Single and Combined Changes in a Minibinder for a DUF6968 Domain-Containing Protein

The target is a DUF6968 domain-containing protein from Arthrobacter.
Target sequence: MSSTYEFAATAIIGSRTLHTPSGREVTIDLCAPERMPDAPNDWFCAYRIAGLEDNMIEGRALGIDALQALSLALVQVGDKLEADSTRLTFLEQDDLMLPTISTLDRQPLERLARNSSAIE
Starting minibinder, the first baseline: SPDDEEADLFTPAGQQMRQKAYYIIQLAESKRARGKEPSPEVREAARLARRYLEEGLIRDRLRIEELLRQAQ

Predicted starting complex, target first:
């Protein structure tokens, strides 16, 4: 009935405000994880990043349970913010205190990524 | 058969692989978010991970497990 795997402002469970060098606000909104409507044993977690670009960035992560979907959603946000050329701060610090794929503690997956990237 | 293969998803090994599959897919997506194409190995692992999540094919789980062992 609802669109699959989409951001819904009524489902926001957490937010963070970051700042550009000019002081403009960049807002992260994270939604409560939900069961996927077409895969009832799996979950999605939607998010939105506003103020970084002219258009709002929306996305979602999938997982085997609510916690995996939520964790991977935060990683997607961290990865997108790290990849953006805009320098951002959180509490006036350059460390945004968000996970990225490189900070995951699953070493075999990290080793696969590092070995592939080293081959140029 | 498809019924037998979907049952693999619900075994302990299958559940562990489903968890890894979501991480592998995220790894490929993180490379693309940074404007880079994932390596052939990461692309293959992600393709198999997506298919395993949809179809539960035991051969895909075994192949992903082999790729992870080779990365160690």
């Amino acid at each position: 009935m609802s669109s699959t795997y989409e951001f819904a402002a009524t489902a926001i469970i957490g937010s963070r405000t970051l700042h550009t060098p000019s002081g403009r606000e960049v807002t992260i909104d994270l939604c409560a994880p939900e069961r996927m409507p077409d895969a009832p044993n799996d979950w999605f977690c939607a998010y939105r990043i506003a103020g970084l670009e002219d258009n709002m960035i929306e996305g979602r992560a999938l997982g085997i349970d609510a916690l995996q979907a939520l964790s991977l959603a935060l990683v997607q946000v961290g990865d997108k913010l790290e990849a953006d050329s805009t320098r951002l701060t959180f509490l006036e610090q350059d460390d945004l205190m968000l996970p990225t794929i490189s900070t995951l503690d699953r070493q075999p997956l990290e080793r696969l990524a590092r070995n592939s990237s080293a081959i140029e | 058969s498809p019924d037998d293969e979907e049952a693999d998803l619900f075994t302990p090994a299958g559940q562990q692989m489903r968890q890894k599959a979501y991480y592998i897919i995220q790894l490929a997506e993180s490379k693309r978010a940074r404007g880079k194409e994932p390596s052939p190995e990461v692309r293959e692992a992600a393709r198999l991970a997506r298919r395993y999540l949809e179809e539960g094919l035991i051969r895909d789980r075994l192949r992903i497990e082999e790729l992870l062992r080779q990365a160690q």
Every structure and outcome described here is computed, not measured, so whether any of these designs really binds is unknown.

1. Q: In the binder's first loop, Asp3 has no steady contact with the target and Phe10 only grazes the target's Asn41. Lys31, on helix 1, lightly meets the target's Ala113 and Ser117. What does Asp3Glu + Phe10His + Lys31Ile do?
A: Predicted affinity is essentially unchanged, and the baseline stays as it is. None of the three new side chains makes a steady contact. The likely reason is that the old ones had little contact to lose.

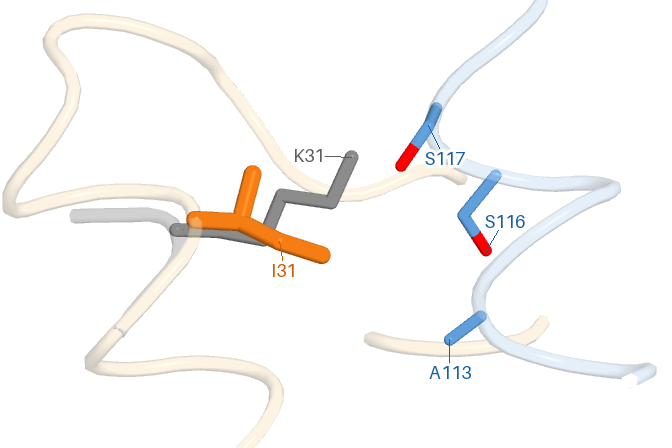
Close-up of Lys31Ile, with the old side chain in gray, the new one in orange and target residues Ala113, Ser116 and Ser117 in blue. Only one of the repeated predictions is pictured each time, with dashes for its possible hydrogen bonds; the text goes by what most predictions agree on, which may be fewer bonds.

2. Q: Three helix 1 residues change together: Arg18Lys + Tyr22Glu + Arg34Asn. In the baseline, Arg18 forms a salt bridge with the target's Asp42 and packs on its Ile64. Tyr22 hydrogen-bonds to Asp42 and lies against Asp42, Leu62, Gly63, Ile64 and Gln68. Arg34 forms salt bridges with the target's Asp79 and Glu82. How does the complex respond?
A: The trio is predicted to destabilize the complex, so the baseline is kept. The new side chains cannot be placed with confidence, so their contacts are unknown. Charge may be the problem: Glu22 brings a negative charge towards Asp42, and Asn34 gives up the positive charge that pairs with Asp79 and Glu82. The step cannot say which change matters most.

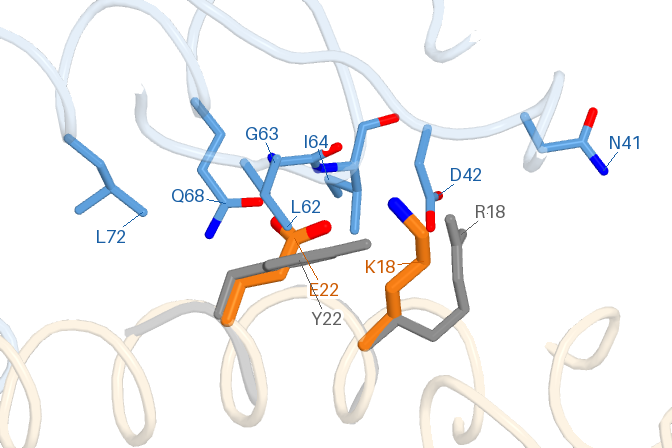
Close-up of Tyr22Glu and Arg18Lys, laid onto the earlier design's pose, with target residues Asn41, Asp42, Leu62, Gly63, Ile64, Gln68 and Leu72.

3. Q: Tyr22 now becomes a lysine, in the set Tyr22Lys + Tyr23Phe + Gln72Arg. Tyr22 has the contacts given in step 2. Its helix 1 neighbour Tyr23 packs on the target's Gln68, Leu72 and Leu104, while Gln72, at the binder's C-terminal end, just reaches the target's Pro108 and Arg111. Does a positive charge at position 22 serve better?
A: Predicted affinity falls, and the baseline is unchanged. The model gives no reliable position for the new side chains. Lysine could in principle attract Asp42, but it has no aromatic ring to cover the surface Tyr22 covers, which may be part of the loss. The other two changes could also contribute.

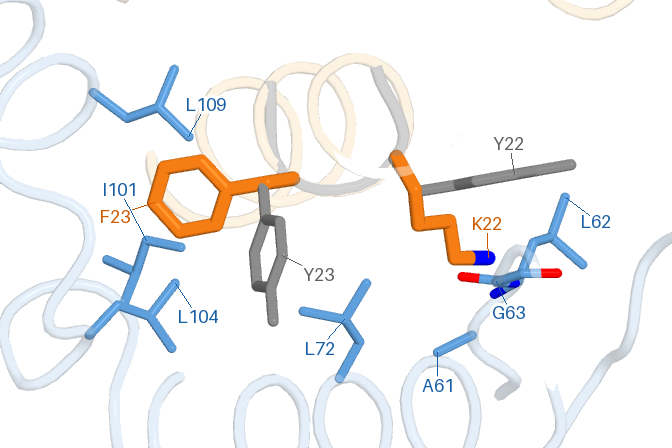
Close-up of Tyr22Lys and Tyr23Phe, laid onto the earlier design's pose, with target residues Ala61, Leu62, Gly63, Leu72, Ile101, Leu104 and Leu109.

4. Q: Two binder positions away from helix 1 change: Ala45Leu + Gln70Leu. Ala45, on helix 2, makes slight contact with the target's Leu112. Gln70, on helix 3, has no steady contact. What do two larger hydrophobic side chains bring?
A: Predicted affinity rises by a large margin, and both changes join the baseline. Leu45 now packs on the target's Leu109, while Leu70 still has no steady contact. The binder also shifts: Lys20, on helix 1, gains a side-chain hydrogen bond to the backbone of the target's Leu112 and packs on Leu112 and Asn115, while the binder's Ala71 loses its packing on Leu112. Added hydrophobic contact at Leu45 is a plausible cause, but the two changes are not separated.

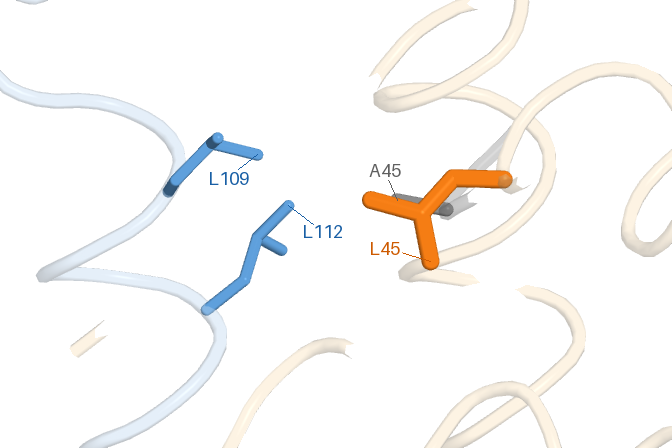
Close-up of Ala45Leu with target residues Leu109 and Leu112.

5. Q: The next set is Glu6Arg + Phe10Asp + Ala33Glu. In the binder's first loop, Glu6 skims the target's Ala39, and in the new baseline Phe10 packs on the target's Pro40. Ala33, on helix 1, comes only lightly against the target's Ala83. Is the set an improvement?
A: No; it is predicted to destabilize the complex strongly, and the baseline stands. Glu33 does gain a salt bridge with the target's Lys80, but Arg6 and Asp10 make no steady contact. The pose moves, and the binder's Gln15, Arg18 and Lys20 each lose a contact, although Gln26 gains a hydrogen bond to the backbone of Leu72. Replacing hydrophobic Phe10 with a charged residue may be costly beside Pro40, though the changes were made together.

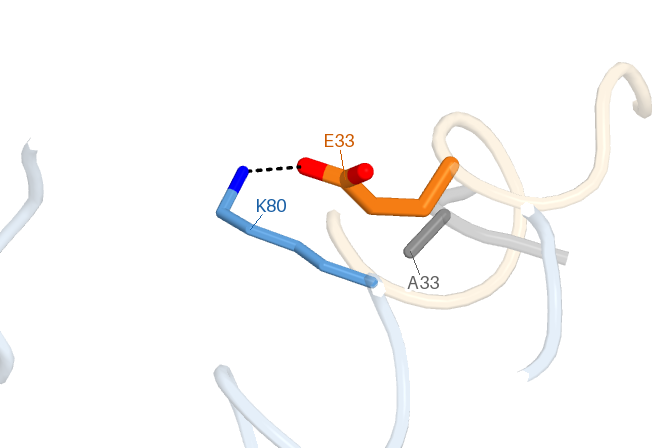
Close-up of Ala33Glu with target residue Lys80.

6. Q: What follows from Tyr22Glu + Ile25Thr, both on helix 1? Tyr22 still hydrogen-bonds to the target's Asp42 and packs on Asp42, Leu62, Gly63 and Ile64. Ile25 has no steady target contact.
A: Predicted affinity falls sharply, and neither change is kept. Where the new side chains settle is unclear. Because only Tyr22 had target contacts to lose, a negative charge near Asp42 is the likelier trouble, but Ile25Thr is not ruled out.

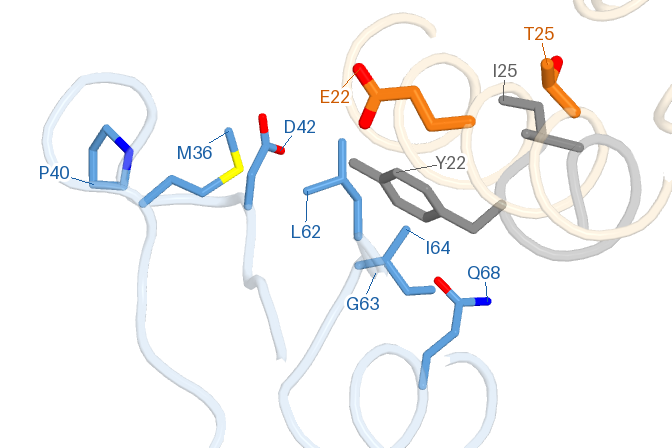
Close-up of Tyr22Glu and Ile25Thr with target residues Met36, Pro40, Asp42, Leu62, Gly63, Ile64 and Gln68.

7. Q: Gln15, on helix 1, packs on the target's Ile64. What if it alone becomes arginine, Gln15Arg?
A: The change is predicted to destabilize the complex by a wide margin, so Gln15 stays in the baseline. Arg15 has no dependable modelled position, and the contacts do not explain so large a drop.

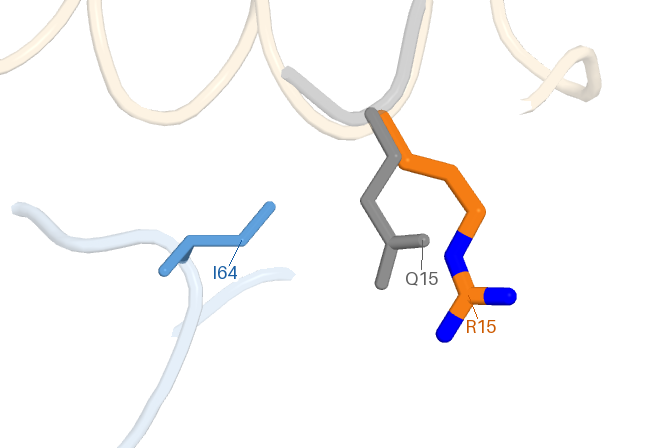
Close-up of Gln15Arg, laid onto the earlier design's pose, with target residue Ile64.

8. Q: Gln26, in the middle of helix 1, packs on the target's Leu72 and Gln76 and hydrogen-bonds to Gln76. Can an aromatic residue take its place, as Gln26Tyr?
A: Predicted affinity drops heavily, and the baseline keeps Gln26. The model does not settle on a placement for Tyr26. Its bulkier ring may not fit where the slimmer glutamine does.

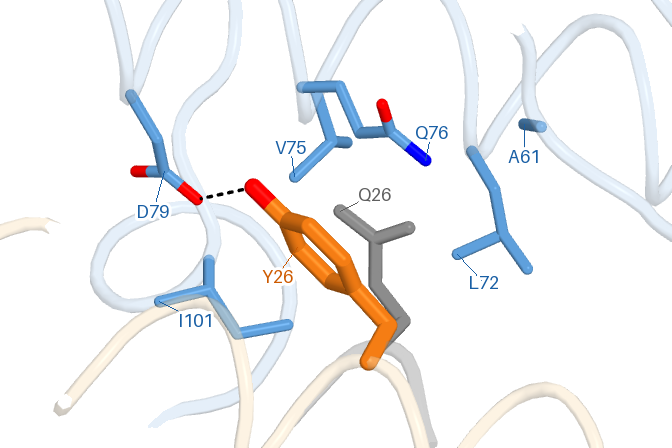
Close-up of Gln26Tyr with target residues Ala61, Leu72, Val75, Gln76, Asp79 and Ile101.

9. Q: Two polar helix 1 residues become aromatic in Lys20Phe + Ser30Tyr. The side chain of Lys20 hydrogen-bonds to the backbone of the target's Leu112 and packs on Leu112, Asn115 and Ser116. Ser30 hydrogen-bonds to the target's Asp79 and packs on its Ile101. Is the trade worthwhile?
A: The pair is predicted to destabilize the complex severely, and the baseline is untouched. Neither new contact set can be read with confidence. Phenylalanine's side chain cannot replace lysine's hydrogen bond, which may explain part of the loss; the share due to Ser30Tyr is unknown.

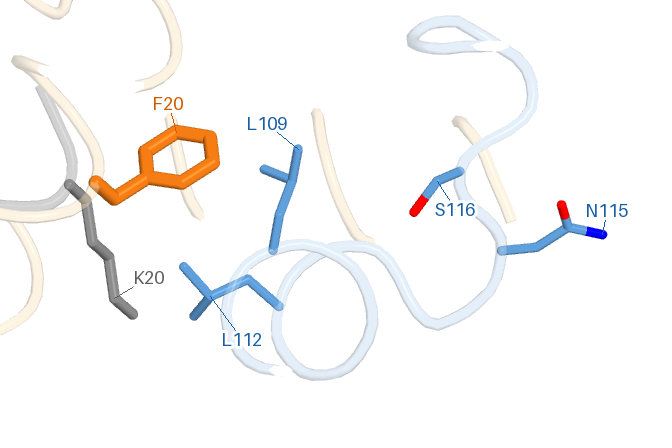
Close-up of Lys20Phe with target residues Leu109, Leu112, Asn115 and Ser116.

10. Q: Gln19, on helix 1, packs on the target's Ile64, and its backbone hydrogen-bonds to the target's Gln68. What does Gln19Lys do?
A: Predicted affinity falls by a large amount, and Gln19 remains. No trustworthy position emerges for Lys19. A charged side chain may suit the hydrophobic Ile64 less well than neutral glutamine, but the contacts leave this open.

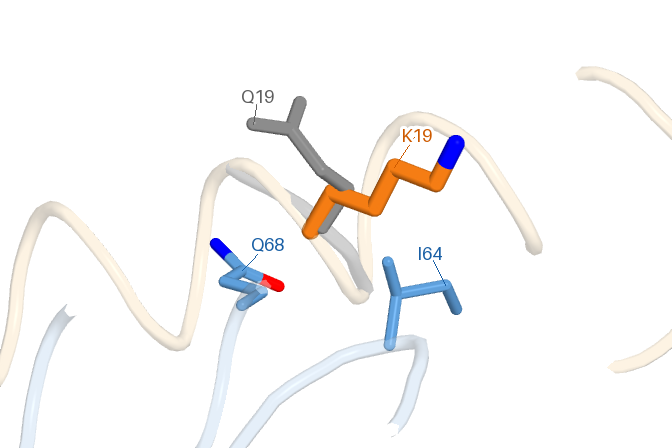
Close-up of Gln19Lys, laid onto the earlier design's pose, with target residues Ile64 and Gln68.

11. Q: Leu45, carried since step 4, packs on the target's Leu109. Glu29, on helix 1, meets the target's Gln76 only in passing, as Gln72 does the target's Glu110. What happens with Glu29Gln + Leu45Trp + Gln72Met?
A: The set is predicted to destabilize the complex greatly, and the baseline holds. The new contacts are too uncertain to describe. Tryptophan is much larger than leucine and may not fit against Leu109, though the other changes could share the blame.

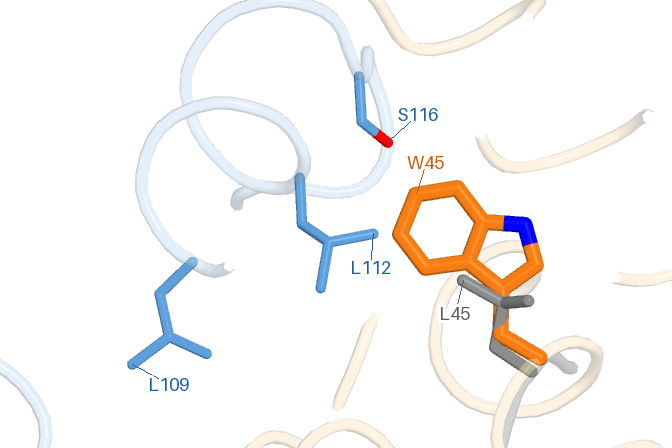
Close-up of Leu45Trp with target residues Leu109, Leu112 and Ser116.

12. Q: Leu27, on helix 1, packs on the target's Ile101 and Pro108. Glu54, on helix 2, lightly contacts the target's Met1. Does Leu27Tyr + Glu54Asp help?
A: Predicted affinity falls, and both original residues stay. Tyr27 does pack, on the target's Ile101, Asp105 and Leu109, while Asp54 has no steady contact. But the pose shifts: Lys20 loses its hydrogen bond to the backbone of Leu112 and its packing on Asn115, and the binder's Ile24 loses its packing on Leu112. The larger Tyr27 may force this shift, though Glu54Asp came with it.

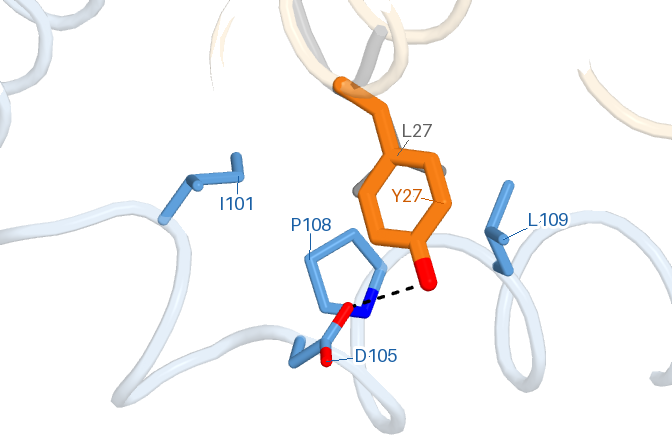
Close-up of Leu27Tyr with target residues Ile101, Asp105, Pro108 and Leu109.

13. Q: Two changes seen before return with a new partner: Phe10Tyr + Gln15Arg + Ala33Glu. Phe10 packs on the target's Pro40, Gln15 packs on its Ile64, and Ala33 scarcely meets its Ala83. How does this combination fare?
A: It is predicted to stabilize the complex, and all three changes enter the baseline. Tyr10 keeps the packing on Pro40, Arg15 keeps that on Ile64, and Glu33 packs on the target's Lys80 and forms a salt bridge with it. The opposite charges of Glu33 and Lys80 offer a likely gain. Gln15Arg alone did badly in step 7, so its effect seems to depend on its partners.

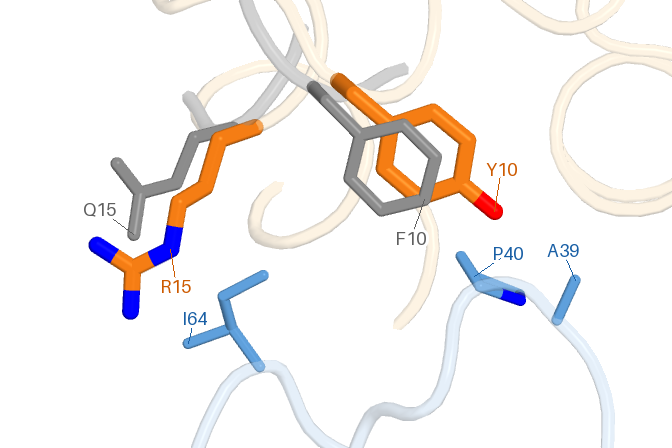
Close-up of Phe10Tyr and Gln15Arg with target residues Ala39, Pro40 and Ile64.

14. Q: Gln26 packs on the target's Leu72 and Gln76, and its side chain hydrogen-bonds to Gln76 and to the backbone of Leu72. What does Gln26Glu change?
A: Predicted affinity stays about level, so the baseline keeps Gln26. Glu26 retains the packing and the bond to Gln76 but not the bond to the Leu72 backbone. Glutamate is close to glutamine in size, which probably lets it sit in much the same place.

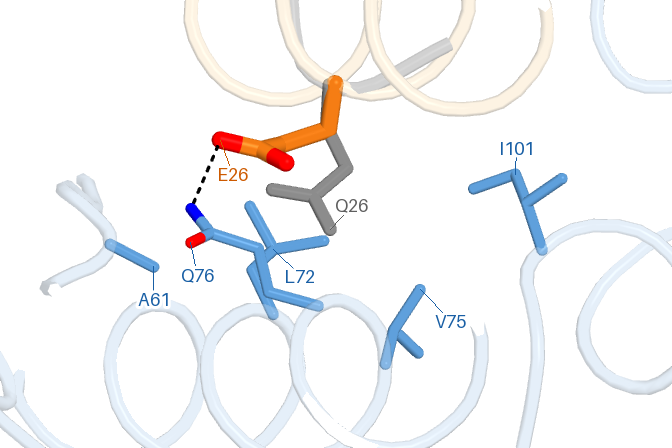
Close-up of Gln26Glu with target residues Ala61, Leu72, Val75, Gln76 and Ile101.

15. Q: Lys36 lies in the loop after helix 1, without steady target contact. Does reversing its charge, Lys36Glu, matter?
A: Predicted affinity rises, and Glu36 joins the baseline. It makes no steady contact either, so the contacts do not explain the gain.

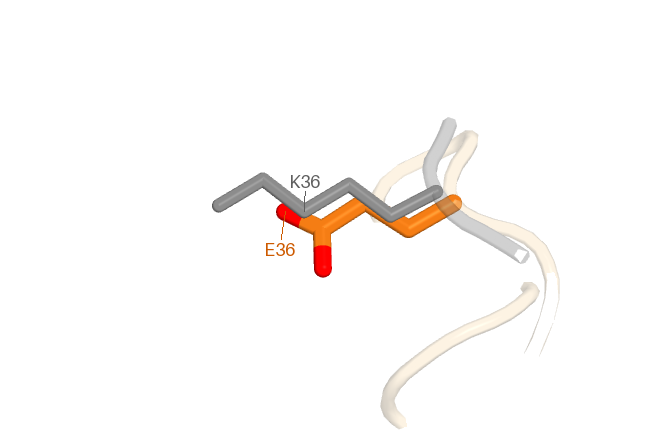
Close-up of Lys36Glu, with no target residue close enough to be drawn.

16. Q: Tyr22Phe removes only a hydroxyl group. Tyr22 hydrogen-bonds to the target's Asp42 and packs on Asp42, Leu62, Gly63 and Ile64. Is the ring enough?
A: This single change is predicted to destabilize the complex strongly, and Tyr22 stays. Phe22 packs on the same four residues, but the hydrogen bond to Asp42 is gone and the pose shifts. Losing that polar contact is the likely cause.

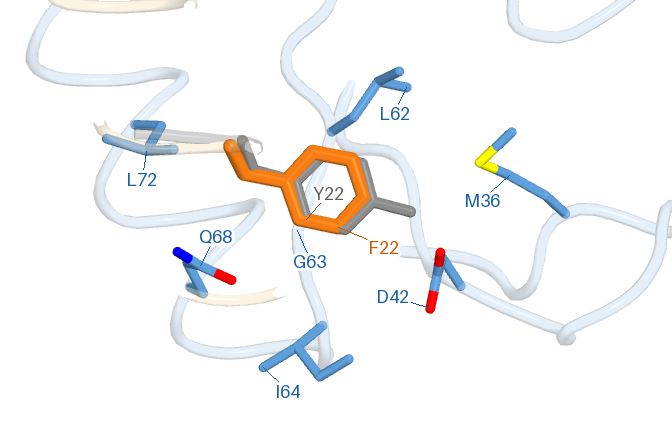
Close-up of Tyr22Phe with target residues Met36, Asp42, Leu62, Gly63, Ile64, Gln68 and Leu72.

The best design overall is the baseline from step 15. It carries Phe10Tyr, Gln15Arg, Ala33Glu, Lys36Glu, Ala45Leu and Gln70Leu, and its predicted affinity is far above that of the starting design.
Best design: SPDDEEADLYTPAGRQMRQKAYYIIQLAESKRERGEEPSPEVRELARLARRYLEEGLIRDRLRIEELLRLAQ

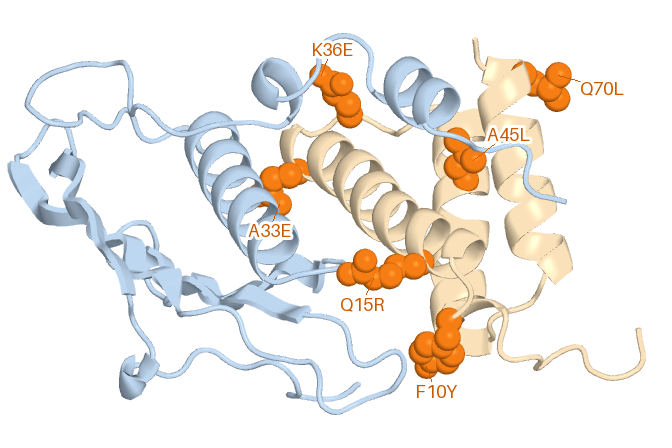
The whole final complex, with the target in pale blue, the binder in pale orange and the side chains that differ from the start as orange spheres.

What does this target want from a binder? The predictions favor a helix 1 that carries most of the interface with mainly polar and charged side chains. Position 22 calls for tyrosine: phenylalanine alone loses heavily, and sets containing glutamate or lysine there also fall. Position 26 accepts glutamine or glutamate but not bulky tyrosine, and position 19 favors glutamine over lysine.

Charge should match the target. Arg18 faces Asp42, Arg34 faces Asp79 and Glu82, and Glu33 faces Lys80, though none of these positions was tested alone. Lys20 and Ser30 offer hydrogen bonds, and replacing both with aromatics is predicted to be costly.

Near the target's Ile101, Pro108, Leu109 and Leu112, leucine at positions 27 and 45 looks better suited than a larger aromatic, although those comparisons came with other changes. At position 10, an aromatic residue can pack on Pro40, and aspartate there is best avoided, with the same doubt. Arginine at position 15 is favored only in company, so it is worth testing in context. Glu36 is a reminder that a predicted gain can come without any visible contact.